Student: The target is YbeY, an endoribonuclease from Gammaproteobacteria. The site spans strands, an adjoining helix and loops, and the binder is a two-helix miniprotein of 64 residues.

Target sequence: MTELGVSVQRAGAGGGVPSTRLLKDWARAAWRAESRSADVVVRITGERESRRLNRDYRGKDRPTNVLSFASEPLPGIGDSHVGDLVICAPVVLREAAEQGKSPEAHWAHMVVHGMLHLQGHDHENDADAAAMEALETEILTGLGFPAPYADDETP

Starting binder: MEYENFLEQLFERASKQLRRIQKLLKRLEASGDKDEEMIEILEEWIDKYESKIDFYYYHYFIAQ

Predicted structure:
């Protein structure tokens, strides 16, 4: 059994950020390519850095919740860097409040979502979006969180 | 400093990956049973990583 090495970086994000242990647990729960040793960086940042990265790499001059910087897996090469996630804490917290979700649940969803993107999952069309959402739901409910796309109709 | 620190990390990782791709390409080109499709993919990735490295280098070392 191979393990995902997770490096958590904290870059001026302020409060409301989950513990390093939780961030690592969530990233590992989303790791699906277990046939090799790998590492990932989970970088927690503020709006200024997120905005600069989003502008320079995506052409959008605003902060965003998660940016992913994937590395292509090389055949026959072990111990590879999978990529980097850059997560903007203020955006995550604002979205959680706006959506009526606990901050912890929304953080977990962002980490899982980003990890699946780094592994080549995609939501650019309806079929791929449905498959990715189903996998996100499976992972998050297995961690003890509510389904992220569930209808909240219970009294 | 946070942005520049992250750019330096991206530059270093992309440079390392480029060296790995070039090494793998060299091994495949020396093989008696060359995988021509994989060779073409690796050549495309070399171009991709060279462009990434130039971009990170410019923003970290030049555009400061």
């Amino acid at each position: 059994m191979t393990e995902l090495g997770v490096s958590v970086q904290r870059a001026g994000a302020g409060g409301g950020v989950p513990s390093t242990r939780l961030l690592k647990d969530w990233a590992r729960a989303a790791w699906r390519a277990e046939s090799r040793s790998a590492d990932v960086v989970v970088r927690i940042t503020g709006e200024r850095e997120s905005r600069r990265l989003n502008r320079d790499y995506r052409g959008k001059d605003r902060p965003t919740n998660v940016l992913s910087f994937a590395s292509e897996p090389l055949p026959g090469i072990g111990d590879s860097h999978v990529g980097d996630l850059v997560i903007c804490a203020p955006v995550v917290l604002r979205e959680a409040a706006e959506q009526g979700k606990s901050p912890e649940a929304h953080w977990a969803h962002m980490v899982v979502h980003g990890m699946l993107h780094l592994q080549g999952h995609d939501h650019e069309n309806d079929a791929d979006a449905a498959a990715m959402e189903a996998l996100e739901t499976e992972i998050l409910t297995g961690l003890g969180f509510p389904a992220p796309y569930a209808d909240d109709e219970t009294p | 400093m946070e942005y520049e620190n992250f750019l330096e990390q991206l530059f270093e990782r992309a440079s390392k990956q480029l060296r790995r791709i070039q090494k793998l390409l060299k091994r495949l080109e020396a093989s008696g049973d060359k995988d021509e499709e994989m060779i073409e993919i690796l050549e495309e990735w070399i171009d991709k990583y060279e462009s990434k490295i130039d971009f990170y280098y410019y923003h970290y070392f030049i555009a400061q």

Tutor: Keep in mind that all structures and binding outcomes here are computed, not measured.

Student: What happens with Leu10 to Met, Arg20 to Lys and Leu24 to Met in the binder's first helix?

Tutor: That candidate ranks worse. Originally, Leu10 rests on the target's Phe69, Arg20 hydrogen-bonds to its Asp79 backbone, and Leu24 grazes its Pro75. The variant cannot be placed reliably, so the cause is unclear.

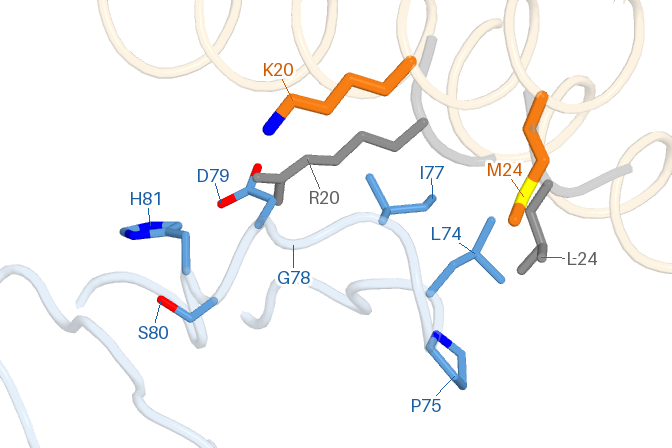
Arg20 to Lys and Leu24 to Met near target Pro75 and Asp79, with old side chains gray, new ones orange and target residues blue. Throughout, dashed lines are the polar contacts of just the one model drawn; the discussion ignores those that don't recur across predictions.

Student: And Arg20 to Leu, with His59 to Met in the second helix?

Tutor: This pair is predicted to bind better and is carried forward. Leu20 gives up the bond to target Asp79. However, where His59 only brushes the target's Asp56, Met59 lies against Asp56, Tyr57 and Phe69. A flexible, nonpolar chain plausibly suits those rings, though neither swap is tested alone.

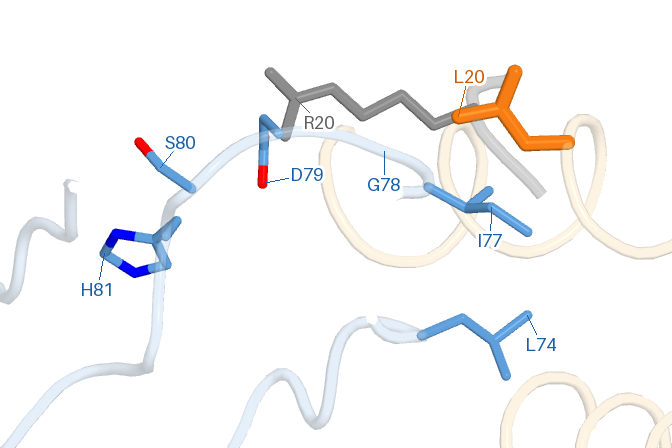
Arg20 to Leu beside target Ile77, Gly78 and Asp79.

Student: How about Phe6 to Asp, Leu24 to Phe and Lys48 to Leu?

Tutor: They are expected to reduce affinity greatly. Phe6 covers the target's Arg43, Asp84 and Val86, Leu24 meets its Ile77, and Lys48 pairs with its Glu72. No dependable pose emerges, but putting a carboxylate near target Asp84 and removing a salt bridge could both hurt.

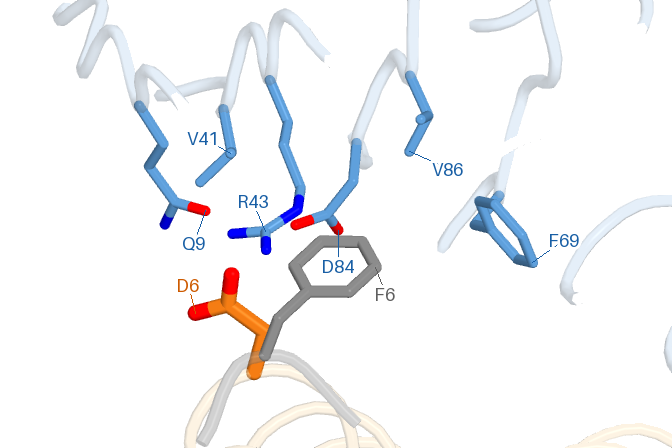
Phe6 to Asp, laid onto the earlier pose, near target Arg43, Asp84 and Val86.

Student: What does Tyr56 to Gln do alone, in the second helix?

Tutor: It is predicted to be damaging. The binder's tyrosine sits against the target's Tyr57 and Phe69, whereas glutamine hardly reaches the former and loses the latter. This aromatic patch seems to prefer a ring here.

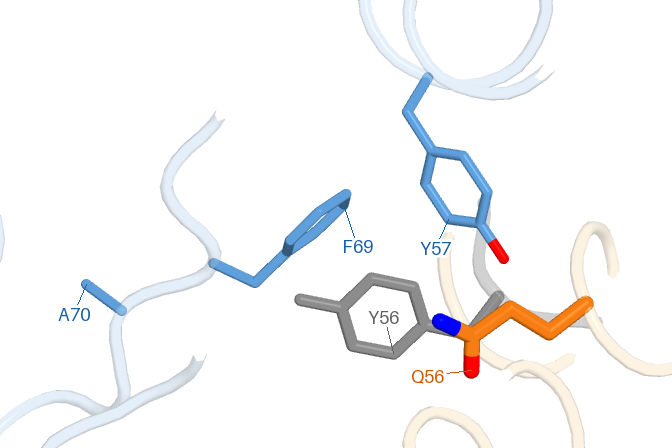
Tyr56 to Gln beside target Tyr57 and Phe69.

Student: And Tyr3 to Phe with Arg13 to Leu?

Tutor: The candidate ranks far worse. Tyr3 lies along the target's Glu49, Arg52 and Leu53, while Arg13 hydrogen-bonds to its His81 and forms a salt bridge with its Asp84. Leucine can make neither bond, but without a trustworthy pose the blame stays uncertain.

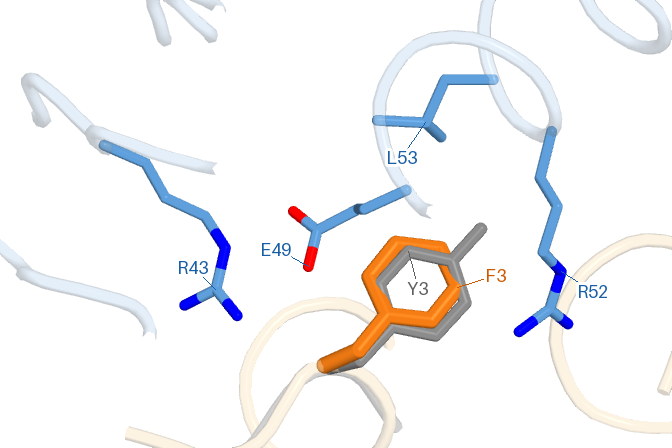
Tyr3 to Phe near target Glu49, Arg52 and Leu53.

Student: What about Phe6 to Met, Leu7 to Met and Met59 to Phe?

Tutor: Binding is predicted to be worse. Both new methionines touch the target's Leu53, but Phe59 keeps only its Asp56, losing Tyr57 and Phe69. The binder also shifts, pulling its Tyr3 off the target helix, so the cost may be spread out.

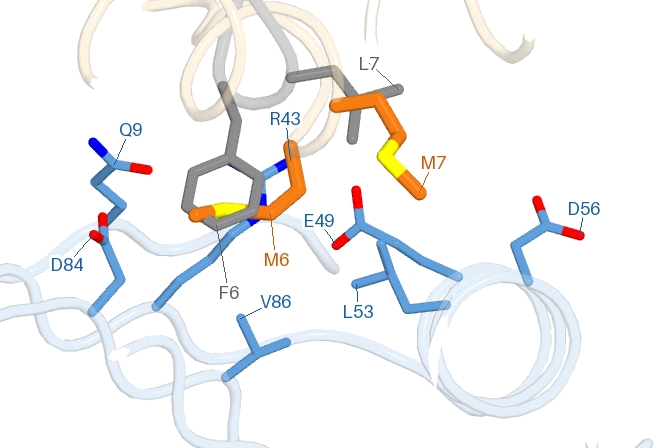
Phe6 to Met and Leu7 to Met near target Arg43, Leu53 and Val86.

Student: How does Phe55 to Gln fare, in the second helix?

Tutor: It is expected to enhance affinity and joins the best design so far. Like phenylalanine, glutamine leans on the target's Tyr57, but its amide adds a hydrogen bond to that residue's backbone, which may explain the gain. Binder Phe6 also picks up target Phe69.

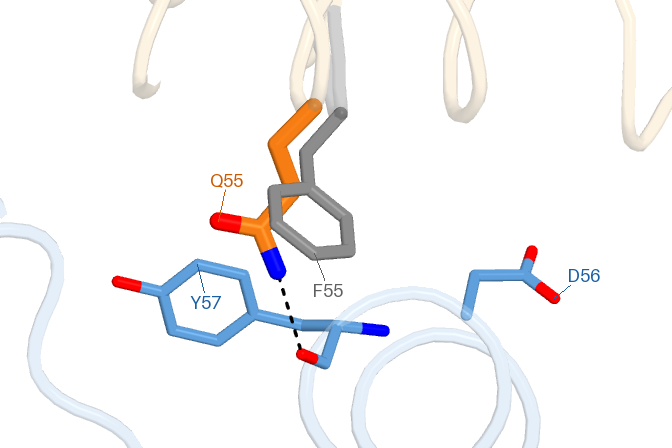
Phe55 to Gln beside target Asp56 and Tyr57.

Student: And Glu2 to Ser, Phe6 to Ile and Lys52 to Met?

Tutor: That candidate is predicted to bind far worse. Ile6 retains the target's Arg43 and Leu53 but misses Phe69, Asp84 and Val86. Met52 forfeits lysine's hydrogen bond to the target's Ala70 backbone and salt bridge with Glu72. Both losses probably matter more than the faint contact lost at binder position 2.

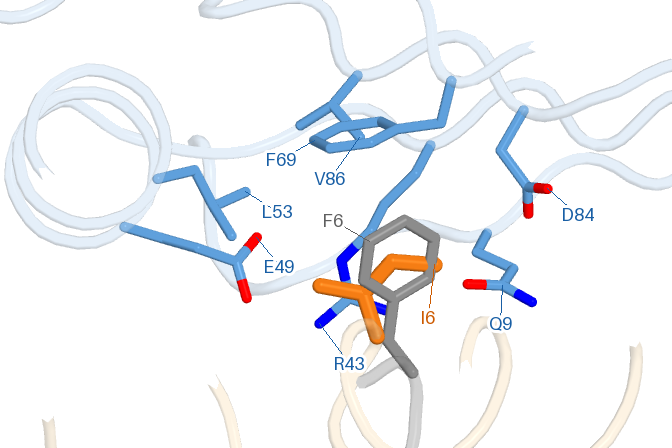
Phe6 to Ile among target Arg43, Leu53, Phe69 and Val86.

Student: What of Tyr3 to His, Gln55 to Ser and Met59 to His?

Tutor: Together they are predicted to be severely damaging. His3 leaves the target helix for target Gln9. Ser55 and His59 hydrogen-bond to the target's Tyr57 and Asp56, respectively, but its Phe69 loses contact with binder positions 56 and 59. The new polar bonds apparently cannot replace the lost packing.

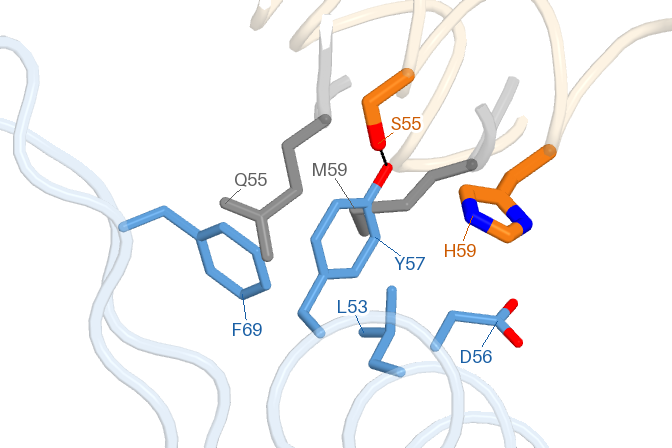
Met59 to His and Gln55 to Ser near target Asp56, Tyr57 and Phe69.

Student: And Tyr3 to Leu, Phe6 to Trp and Leu24 to His, all in the first helix?

Tutor: This candidate ranks better, and all three swaps are kept. Leu3 preserves tyrosine's contacts with the target helix, and His24 settles more fully against target Ile77. Trp6 covers the same surface as phenylalanine, while its ring NH adds a hydrogen bond to target Asp84. That bond is an appealing explanation, but the swaps' contributions cannot be separated.

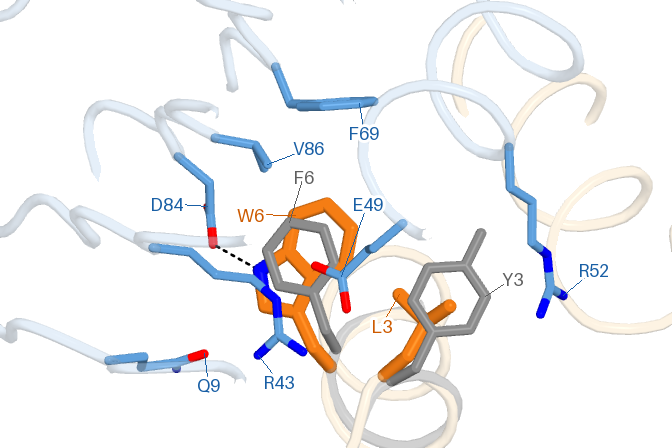
Phe6 to Trp and Tyr3 to Leu near target Glu49, Arg52, Phe69 and Asp84.

Student: How about Gly32 to Ala in the binder's loop, with Tyr49 to Leu in its second helix?

Tutor: The pair is expected to reduce affinity. Position 32 has no lasting target contact either way. Tyr49 hydrogen-bonds to the target's Ser71 backbone, whereas leucine, lacking a hydroxyl, merely skims its Leu74. Binder Trp45 and Lys52 also lose their bonds to target Glu72.

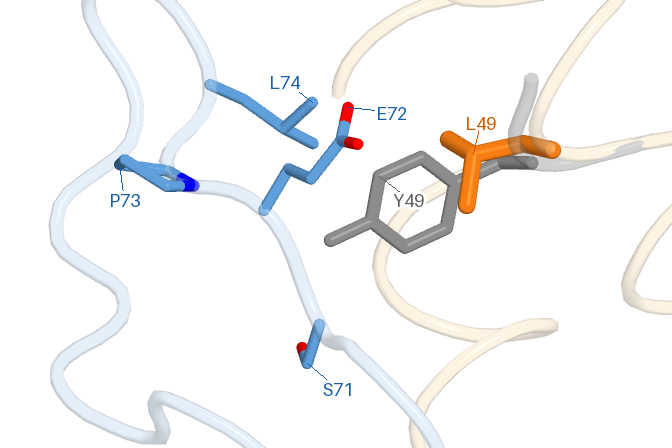
Tyr49 to Leu beside target Ser71, Glu72 and Leu74.

Student: What about Trp45 to Ile, Asp47 to Glu and Glu50 to Lys?

Tutor: They are predicted to be tolerated, ranking about the same, and are not kept. Ile45 trades tryptophan's hydrogen bond to the target's Glu72 backbone for packing against Glu72 and Pro75. Positions 47 and 50 stay out of contact. New hydrogen bonds from binder Gln17 and His24 may compensate.

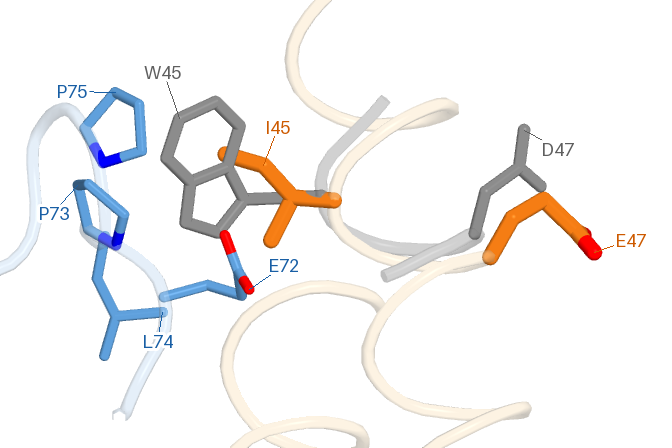
Trp45 to Ile and Asp47 to Glu, with target Glu72, Leu74 and Pro75.

Student: And Lys16 to Arg with Tyr49 to Leu?

Tutor: This ranks worse than the best design so far. Neither residue at position 16 engages the target, while Leu49 again loses the bond to target Ser71. Two setbacks sharing this swap suggest that the tyrosine matters, although it is never changed alone.

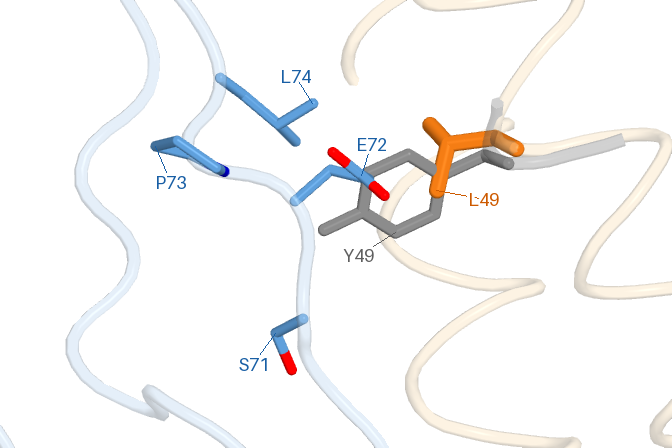
Tyr49 to Leu near target Ser71, Glu72 and Pro73.

Student: What follows from Glu2 to Asn, Arg13 to Thr and Leu20 to Gln?

Tutor: The candidate is predicted to bind worse. Position 2 still just grazes target Arg43, and Gln20 makes fuller contact with target Gly78. Arg13 lies against target His81, which the shorter threonine scarcely reaches, so lost reach is a possible cause.

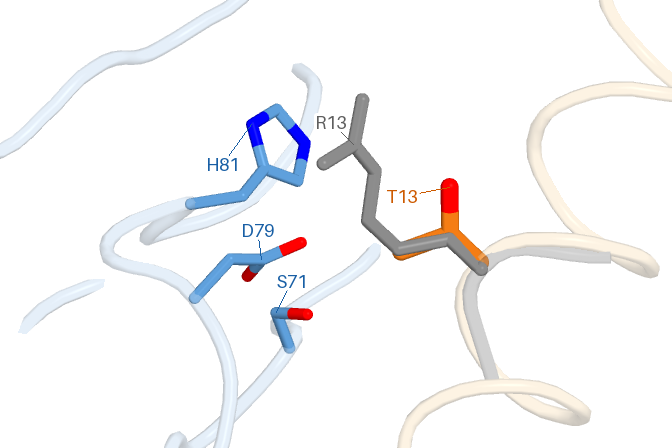
Arg13 to Thr near target Ser71, Asp79 and His81.

Student: And Asn5 to Asp with Ser51 to Gly, one in each helix?

Tutor: Predicted affinity hardly changes, and the swaps are left behind. Neither position holds on to the target before or after. Glycine can destabilize a helix, but no net penalty shows here.

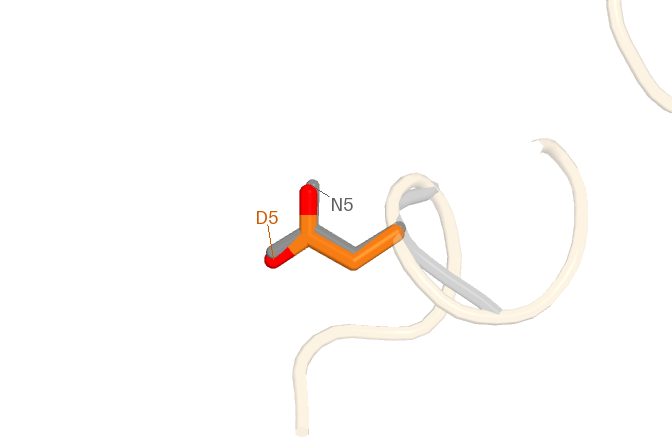
Asn5 to Asp, with no target residue close enough to draw.

Student: How about Ala14 to Thr and Arg27 to Lys, in the first helix?

Tutor: They rank about level and are not adopted. Both positions lack stable target contacts. A salt bridge appears between binder Glu4 and target Arg52, without evident benefit.

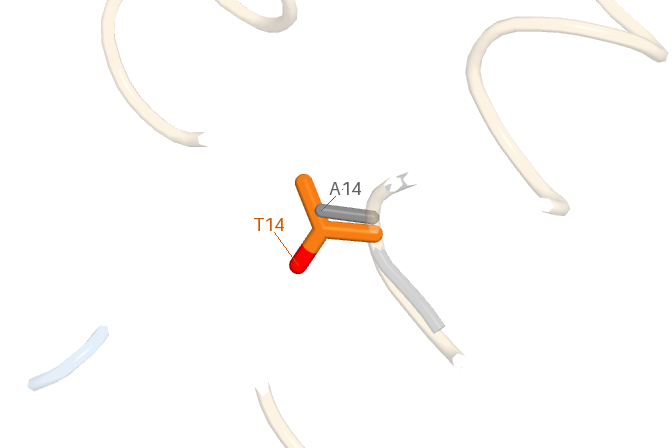
Ala14 to Thr, with no target residue near enough to show.

Student: Which design is best overall?

Tutor: The one carrying Leu3, Trp6, Leu20, His24, Gln55 and Met59. It ranks far better than the start, and its interface is predicted with confidence.

Final binder: MELENWLEQLFERASKQLRLIQKHLKRLEASGDKDEEMIEILEEWIDKYESKIDQYYYMYFIAQ

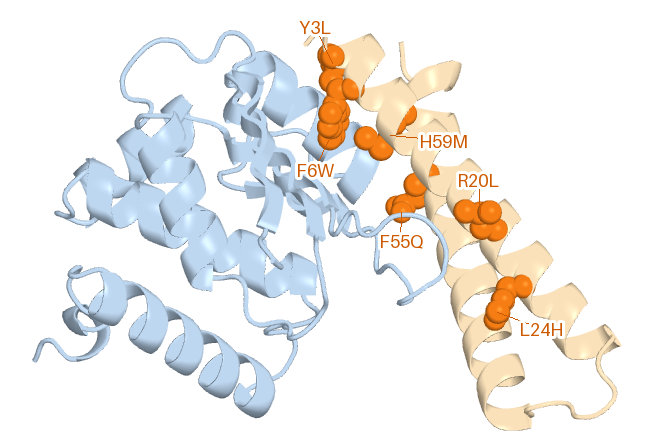
The final complex, with the target pale blue, the binder pale orange and side chains that differ from the start as orange spheres.

Student: So what does this target want from a binder?

Tutor: On the first helix, the predictions favor a large aromatic at position 6, particularly tryptophan, spanning the target's Arg43, Leu53, Phe69 and Val86 and bonding to its Asp84. Around it, they favor leucine or tyrosine at 3 against the target helix, Leu10 on target Phe69, and a long Arg13 reaching target His81.

On the second helix, they favor an aromatic Tyr56 and a flexible, nonpolar Met59 at the target's aromatic patch, with polar Gln55 alongside. The target's Ala70 to Glu72 stretch appears to suit hydrogen-bond donors and positive charges, supplied by binder Tyr49, Lys48 and Lys52.

The predictions disfavor candidates that remove the ring at 6, 49 or 56, shorten Arg13, or make those lysines nonpolar. Only positions 55 and 56 are tested singly, so the other preferences are inferred from combined swaps.